# An antibody Fv against a Rhizopus AD domain-containing protein

The surface we are covering belongs to an AD domain-containing protein from Rhizopus. It brings together a loop and helix near the N-terminus, neighbouring strands, and a helix from further along the chain.

Target sequence: MSLDQYSFQDIVSLIGCYTNISTDDDKEYNGYLYTIDPQTSHVVLYDNHHLQVIFHSTIKTIHFDRQRQLDSVELDNAVVKHDTTANLEQTCRELIKYFEMNRIPTEYKEPYIHLLGSARVEPPYVATSVVAENSLVRKRVRDLVMEFYLKKKEK

Starting antibody: VH: EVQLLESGGGVVQPGGSLRLSCAASGFTIRKVVMNWVRQAPGRGLEWVSAIISVGNYAYYADSVKGRFTISRDNSKNTLYLQMNSLRAEDTAVYYCAKLTGTRDSSGKWKESDYWGQGTLVTVSS VL: DIVMTQSPLSLPVTPGEPASISCRSSQSRVDIDGVNWLDWYLQKPGQSPQLLIYLVSNRASGVPDRFSGSGSGTDFTLKISRVEAEDVGVYYCMQTSQPPLTFGQGTRLEIK

Backbone model:
Amino acid sequence: MSLDQYSFQDIVSLIGCYTNISTDDDKEYNGYLYTIDPQTSHVVLYDNHHLQVIFHSTIKTIHFDRQRQLDSVELDNAVVKHDTTANLEQTCRELIKYFEMNRIPTEYKEPYIHLLGSARVEPPYVATSVVAENSLVRKRVRDLVMEFYLKKKEK
Amino acid sequence: EVQLLESGGGVVQPGGSLRLSCAASGFTIRKVVMNWVRQAPGRGLEWVSAIISVGNYAYYADSVKGRFTISRDNSKNTLYLQMNSLRAEDTAVYYCAKLTGTRDSSGKWKESDYWGQGTLVTVSS
Amino acid sequence: DIVMTQSPLSLPVTPGEPASISCRSSQSRVDIDGVNWLDWYLQKPGQSPQLLIYLVSNRASGVPDRFSGSGSGTDFTLKISRVEAEDVGVYYCMQTSQPPLTFGQGTRLEIK
Repeated sequence: MSLDQYSFQDIVSLIGCYTNISTDDDKEYNGYLYTIDPQTSHVVLYDNHHLQVIFHSTIKTIHFDRQRQLDSVELDNAVVKHDTTANLEQTCRELIKYFEMNRIPTEYKEPYIHLLGSARVEPPYVATSVVAENSLVRKRVRDLVMEFYLKKKEK
Repeated sequence: EVQLLESGGGVVQPGGSLRLSCAASGFTIRKVVMNWVRQAPGRGLEWVSAIISVGNYAYYADSVKGRFTISRDNSKNTLYLQMNSLRAEDTAVYYCAKLTGTRDSSGKWKESDYWGQGTLVTVSS
Repeated sequence: DIVMTQSPLSLPVTPGEPASISCRSSQSRVDIDGVNWLDWYLQKPGQSPQLLIYLVSNRASGVPDRFSGSGSGTDFTLKISRVEAEDVGVYYCMQTSQPPLTFGQGTRLEIK
């Protein structure tokens, strides 16, 4: 089924379901549905290692397994547990360095990375962990976090 | 037992900004879809925005897209609405609400909605 | 966007008599289980809205059995079998199947 056939209530109910995606180049992706980005319709999966973003336009098929579903707390905890304390601390340090390389004023006050005097990044230090009052600041910080993880994957 | 308490309303000039807060008690906002709904004086209800339970992804009414941002702080059990570039037509009482039902362990739909008391936002020169 | 249209917008009723409120959606949208996400709310004077009926026909907890909902496709009805003074307020239908989530315009029920 295409994503267009899923209502808002379907998407909300399917969060945490184990999901298989086939793309136009016949690659397969498996992981727990973390969300569907409401602006882009890109699908975000957690594959027991990383959050993966699959571009909406590339999706050929998508299948949700309702028999294998984490609730929102279980899903967030699974992401945190996979990143051990050492890995989470290393990710935090690397992300701080990334912000500093981009010349963004950064202050770490455990467990939060404070930015620009008006934003913070909370554990597990992913794009959806960004908190800011100003929507432009929030978008900029989220974009930097996404860019950080894209560059980290290339290693 | 369940309470939603909005705050942050007030009077602001067109083009200004306000941030609304909604403190929740008696349930965990992390586990549910949270909403903002507004009501202009003497008018009907208008849904404004929702934030889903994981990933903090949000949906917006067309009338507020690009100007309003919904967010939450799960550690404080608090929902927020950042309102920028305010216009006269944004004048309303703003409610935070949990609107969607959930299934119980037997698969039956059971859940009451929850609404705050509302906070008034007035946009006037 | 799914537009919800209510009729009538004003409904004066003699106590003890029935009332009926219509809600029409501009399009039909059900979830993959065939569930229609159509709810009814009552806003009593000076109060926040409260849920009356969810998923077309299910009464919310504490709602008297004189309230009933029905409908399918794009046409939905809220009925009150015998109106009481406490039923005064504005009734809204709402769809939650697709963002933007939308309310009807409201029906103001008053005692004659």

Every structure and every effect on binding here is computed, not measured. Numbering runs sequentially along each chain, and residues labelled heavy or light are the antibody's. Each variant is compared with the parent sequence, the best design up to that point.

## Heavy CDR-H2 and the light-chain loops

The starting antibody has no reliable pose, so we cannot say what its residues touch. We begin with heavy Tyr59Trp + light Trp37His, in CDR-H2 and CDR-L1. Predicted binding is reduced, and the pose remains uncertain.

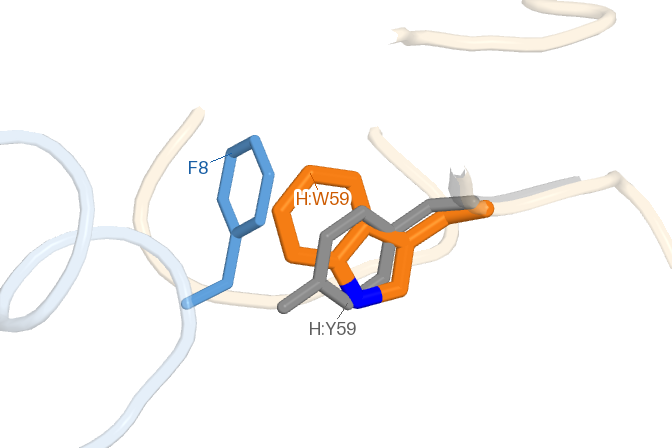
Heavy Tyr59Trp near target Phe8, parent overlaid on the variant's pose, with old side chains gray, new ones orange and target residues blue throughout. Each close-up shows one of several predicted models, with close polar atoms joined by dashes; the discussion ignores those that don't recur across predictions.

Next comes heavy Tyr59Leu + light Thr96Tyr, the latter in CDR-L3. Again predicted binding is reduced, with no dependable contacts to explain why.

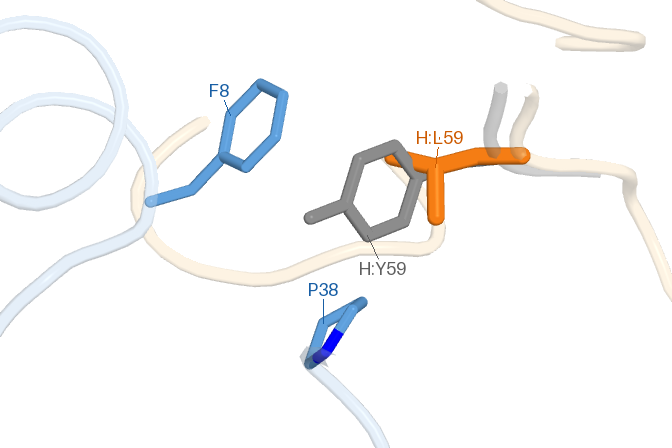
Heavy Tyr59Leu with target Phe8 and Pro38, parent overlaid.

Heavy Tyr59Met + light Asp31His pairs that heavy position with CDR-L1. This too reduces predicted binding and leaves the pose unresolved. Each Tyr59 replacement has had a partner, so we cannot blame that position alone.

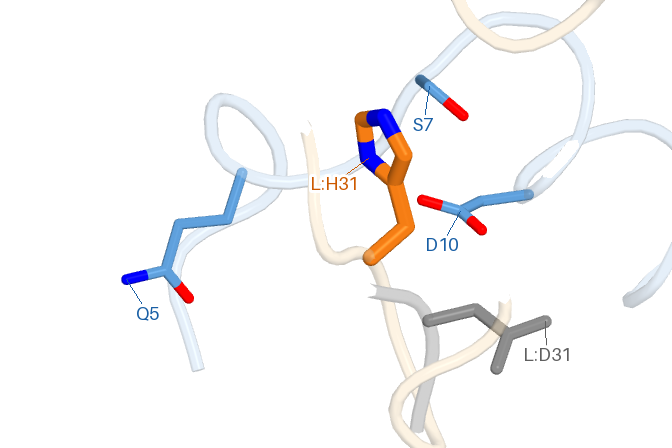
Light Asp31His with target Gln5, Ser7 and Asp10.

Heavy Val54Ile + light Ser97Ile enlarges two residues in CDR-H2 and CDR-L3. Predicted binding is greatly improved, and this becomes the parent sequence. A confident pose appears: heavy Ile54 nestles among target Ile15, Tyr34, Ser72, Leu75 and Asp76. Light Ile97 lies against target Ser7 and Gln9 and hydrogen-bonds to Phe8, backbone to backbone. Added nonpolar surface may anchor both chains, though we cannot divide the credit.

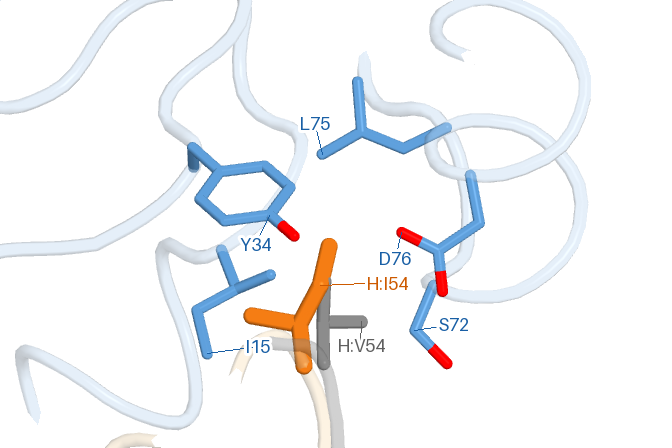
Heavy Val54Ile with target Ile15, Tyr34, Ser72, Leu75 and Asp76, parent overlaid.

## Around target Tyr34 and Phe8

Heavy Ile54Val + Gly55Ala shortens that isoleucine and enlarges a glycine that grazes target Tyr34. Predicted binding is essentially unchanged, so we keep the parent. Heavy Val54 loses target Ile15, while heavy Ala55 meets Tyr34. Either the alanine compensates, or light Ile97 supplied much of the earlier gain.

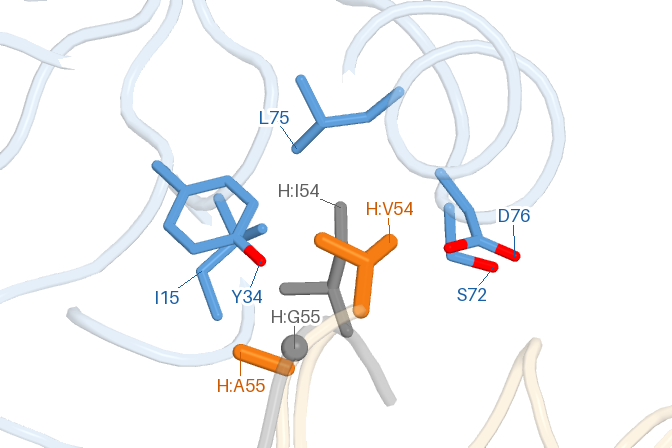
Heavy Ile54Val + Gly55Ala with target Ile15, Tyr34, Ser72, Leu75 and Asp76.

In heavy Asn56Tyr + Tyr59Thr, the asparagine has no stable contact, and the tyrosine rests on target Phe8 and Pro38. The pair reduces predicted binding. The pose shifts, with heavy Tyr56 reaching target Thr128 and Met146 and heavy Thr59 only brushing Pro38. The new contacts apparently cannot replace the lost aromatic packing.

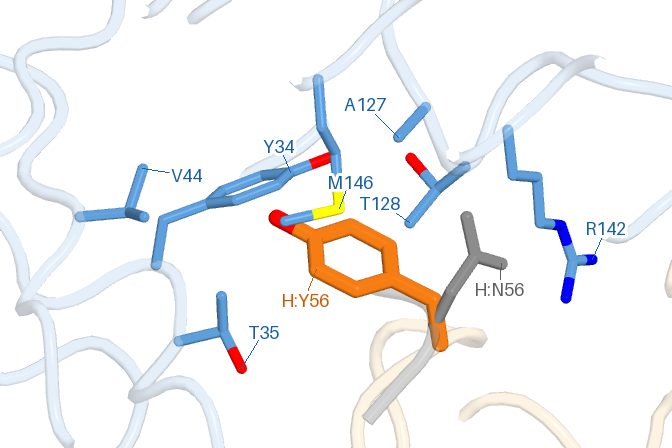
Heavy Asn56Tyr with target residues including Tyr34, Thr128 and Met146, parent overlaid.

Heavy Ile52Phe + light Trp37His changes residues lying against target Phe8 and Gln9, respectively. Predicted binding is sharply reduced, and no reliable pose survives. Crowding by the phenylalanine or loss of the broad tryptophan ring could be responsible.

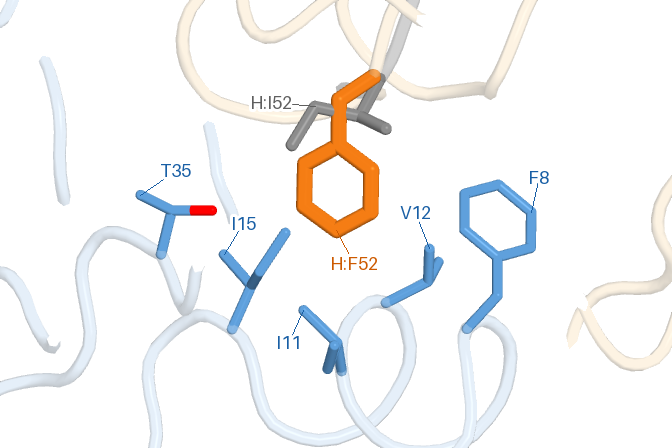
Heavy Ile52Phe with target Phe8, Ile11, Val12, Ile15 and Thr35, overlaid on the parent's pose.

## Between target Gln9 and Ser72

Now consider heavy Ser53Pro + light Thr96His. The serine skims target Ile15 and Ser72, while the threonine hydrogen-bonds to target Gln9 through backbone and side chain. Predicted binding is improved, and we carry both mutations forward. Light His96 preserves those bonds, and the backbone of heavy Pro53 bonds to target Ser72. Proline may steady the loop, but neither mutation is tested alone.

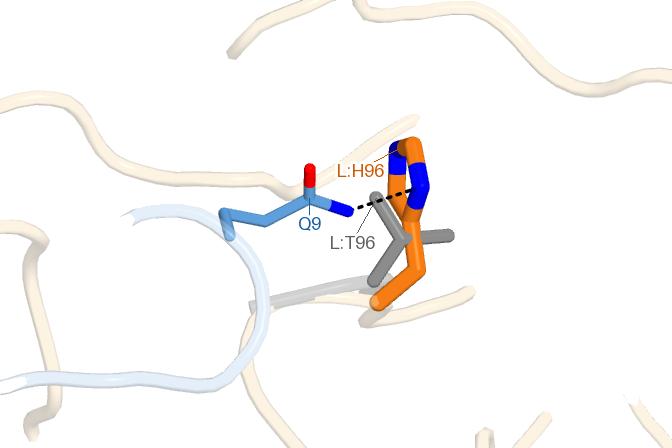
Light Thr96His with target Gln9.

Heavy Val33Tyr, in CDR-H1, replaces a valine tucked against target Phe8 and Val12. We see greatly reduced predicted binding. The tyrosine keeps Phe8 and hydrogen-bonds to target Gln9, but loses Val12, and the bond from heavy Pro53 to target Ser72 disappears. The ring is probably too large for this space.

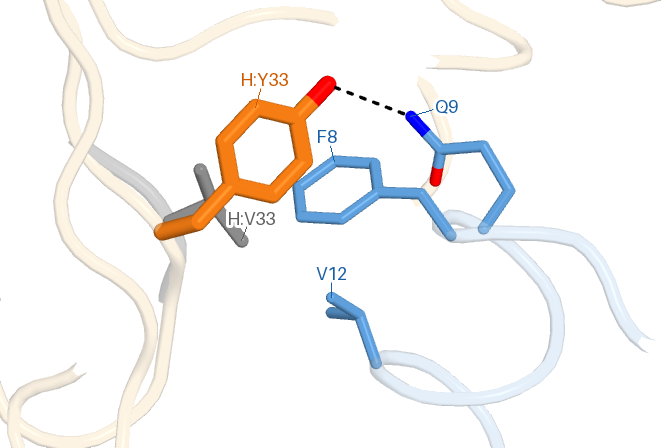
Heavy Val33Tyr with target Phe8, Gln9 and Val12, parent overlaid.

Heavy Ile54Gln puts an amide in the patch formed by target Ile15, Tyr34, Ser72, Leu75 and Asp76. Predicted binding is steeply reduced. Glutamine hydrogen-bonds to Tyr34 and Asp76, yet gives up Leu75, and heavy Pro53 again loses its bond. This patch seems to prefer branched, nonpolar packing to extra hydrogen bonds.

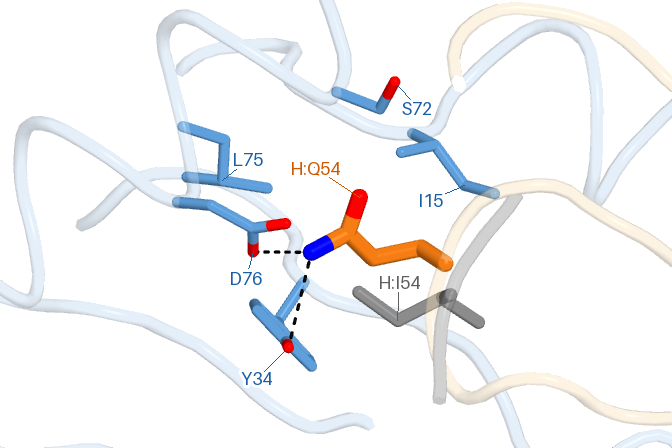
Heavy Ile54Gln with target Ile15, Tyr34, Ser72, Leu75 and Asp76, parent overlaid.

## The N-terminal segment and neighbouring strand

Light Asp31Glu + Trp37Asp changes an aspartate near like-charged target Asp10 and the tryptophan against target Gln9. The result is a large reduction in predicted binding. Light Glu31 hardly reaches Asp10, light Asp37 bonds to target Ser7, and the pose moves, breaking the salt bridge from light Asp33 to target Arg66. More negative charge plausibly suits this acidic neighbourhood poorly, and the ring is gone too.

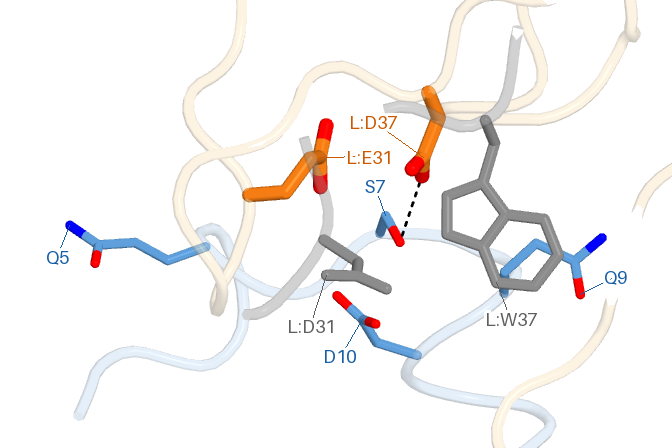
Light Asp31Glu + Trp37Asp with target Gln5, Ser7, Gln9 and Asp10.

Heavy Tyr57Ala + light His96Gln removes a ring from target Tyr34 and Thr35 and swaps a hydrogen-bonding partner of target Gln9. Predicted binding is about the same, and the parent stays. Light Gln96 maintains the bonds, while heavy Ala57 touches target Pro38. New hydrogen bonds, from heavy Gly55 to target Thr128 and heavy Thr69 to target Arg138, may offset the missing ring and the lost heavy Pro53 bond.

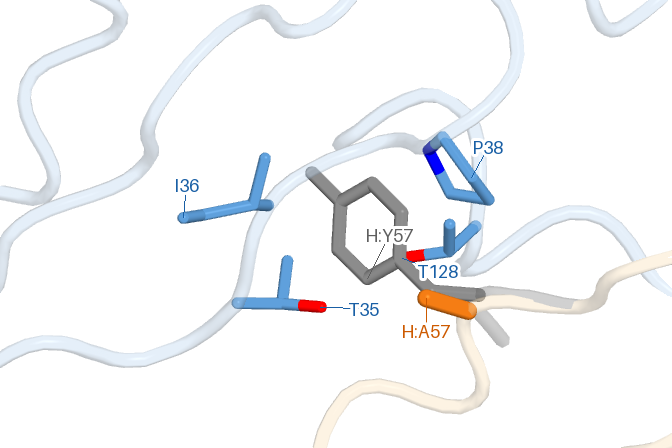
Heavy Tyr57Ala with target Thr35, Ile36, Pro38 and Thr128, parent overlaid.

With light Arg29Pro + Asp31Glu, we replace an arginine resting on target Ser7 and the aspartate beside target Asp10. Predicted binding is much reduced. The proline makes no lasting contact, and the glutamate bonds to Ser7 but still faces Asp10. Light Ile32 loses target Tyr6 and Asp10, suggesting a distorted CDR-L1.

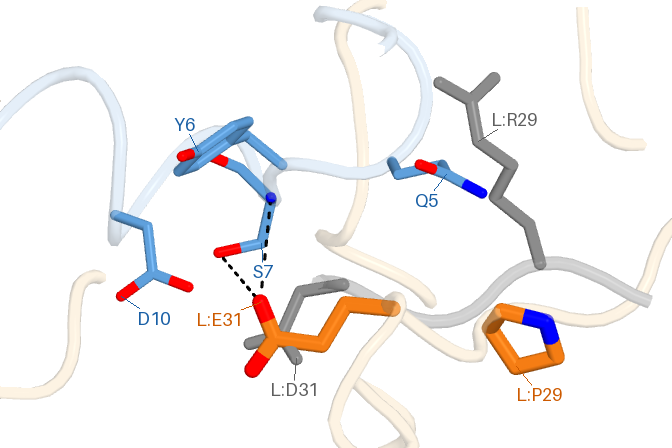
Light Arg29Pro + Asp31Glu with target Gln5, Tyr6, Ser7 and Asp10, parent overlaid.

Light Arg29Asn + Ile32His changes the same arginine and an isoleucine that contacts target Tyr6 and Asp10, bonding to the latter through its backbone. This leaves predicted binding effectively unchanged, and is not kept. Light Asn29 has no steady contact, but light His32 hydrogen-bonds to target Gln5 and Asp10. Heavy Arg103 gains a salt bridge to Asp10 as light Asp33 loses its own. Gains and losses seem to balance, so the light Arg29 contact looks replaceable.

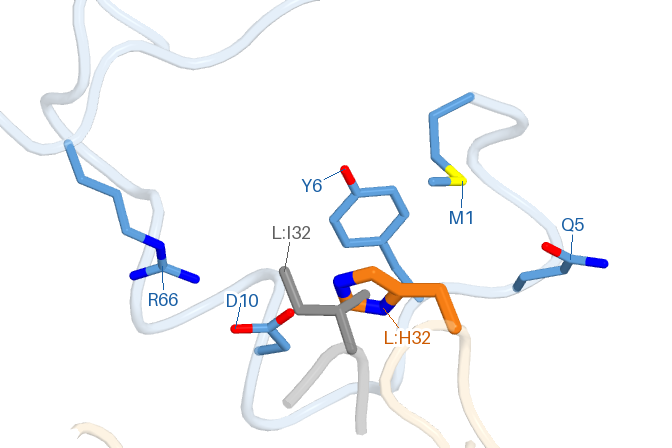
Light Ile32His with target Met1, Gln5, Tyr6, Asp10 and Arg66.

## CDR-L3 beside target Phe8

Heavy Gly55Asn + light Ile97Phe alters a glycine whose backbone now bonds to target Asp76, and the isoleucine along target Ser7, Phe8 and Gln9. Here predicted binding is reduced. Heavy Asn55 meets target Tyr34 instead, and light Phe97 keeps its backbone bond but trades Gln9 for Tyr6. Extra bulk may drive the accompanying pose shift, which separates light Ile32 from target Asp10 and light Asp33 from target Arg66.

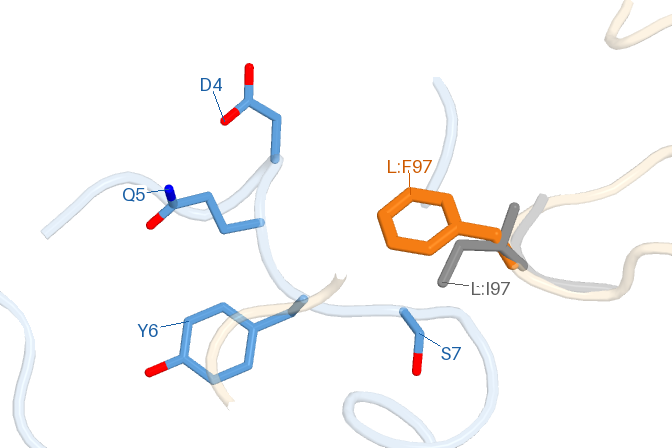
Light Ile97Phe with target Asp4, Gln5, Tyr6 and Ser7, parent overlaid.

Light Pro99Ala replaces a proline pressed against target Phe8. Predicted binding is improved, and we keep the mutation. Alanine only grazes Phe8, but light Arg29 gains a bond to the backbone of target Asp4, and light Ile32 reaches target Leu14 and Arg66. Perhaps a less constrained CDR-L3 lets CDR-L1 settle closer.

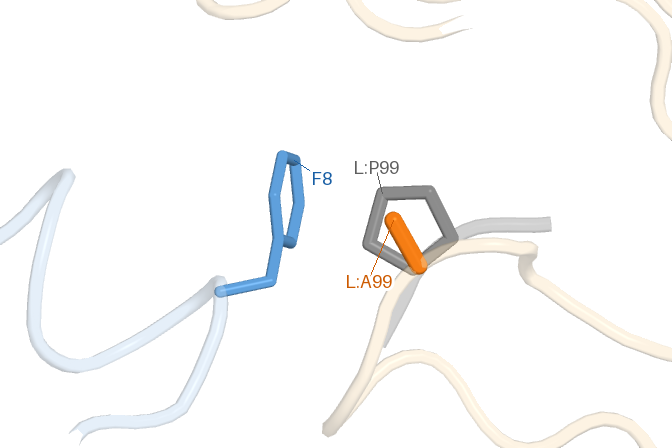
Light Pro99Ala with target Phe8.

## What this surface wants

The best design carries heavy Ser53Pro + Val54Ile and light Thr96His + Ser97Ile + Pro99Ala. Its modelled interface is confident, and predicted binding is greatly improved over the start.

Final antibody: VH: EVQLLESGGGVVQPGGSLRLSCAASGFTIRKVVMNWVRQAPGRGLEWVSAIIPIGNYAYYADSVKGRFTISRDNSKNTLYLQMNSLRAEDTAVYYCAKLTGTRDSSGKWKESDYWGQGTLVTVSS VL: DIVMTQSPLSLPVTPGEPASISCRSSQSRVDIDGVNWLDWYLQKPGQSPQLLIYLVSNRASGVPDRFSGSGSGTDFTLKISRVEAEDVGVYYCMQHIQAPLTFGQGTRLEIK

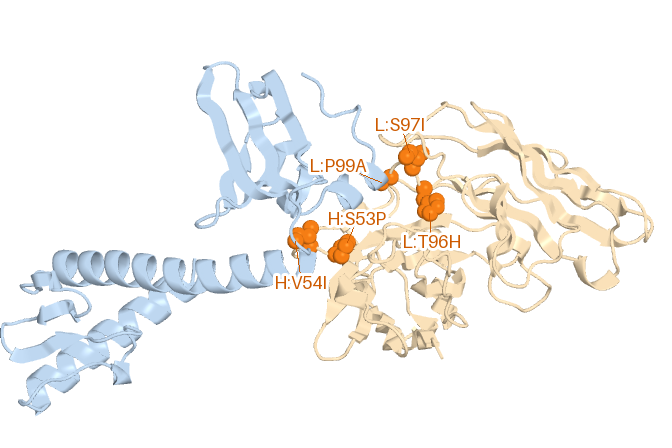
The final complex, target pale blue and antibody pale orange, with side chains that differ from the start as orange spheres.

The predictions favor nonpolar enclosure of target Phe8 by heavy Val33, Ile52 and Tyr59 and light Leu101, with alanine preferred to proline at light 99. The patch around target Tyr34 and Leu75 suits a branched hydrophobe at heavy 54, flanked by proline and a small residue whose backbones can reach target Ser72 and Asp76.

On the light chain, they favor isoleucine at 97, a hydrogen-bonding side chain at 96 and the tryptophan at 37, all around target Gln9. Light Ile32 and Asp33 hold target Asp10 and Arg66, although that arrangement has alternatives.

They argue against tyrosine at heavy 33 and glutamine at heavy 54. Less certainly, since these come in pairs, they disfavor bulky rings at heavy 52 or light 97, proline at light 29, and longer or additional acidic side chains near target Asp10.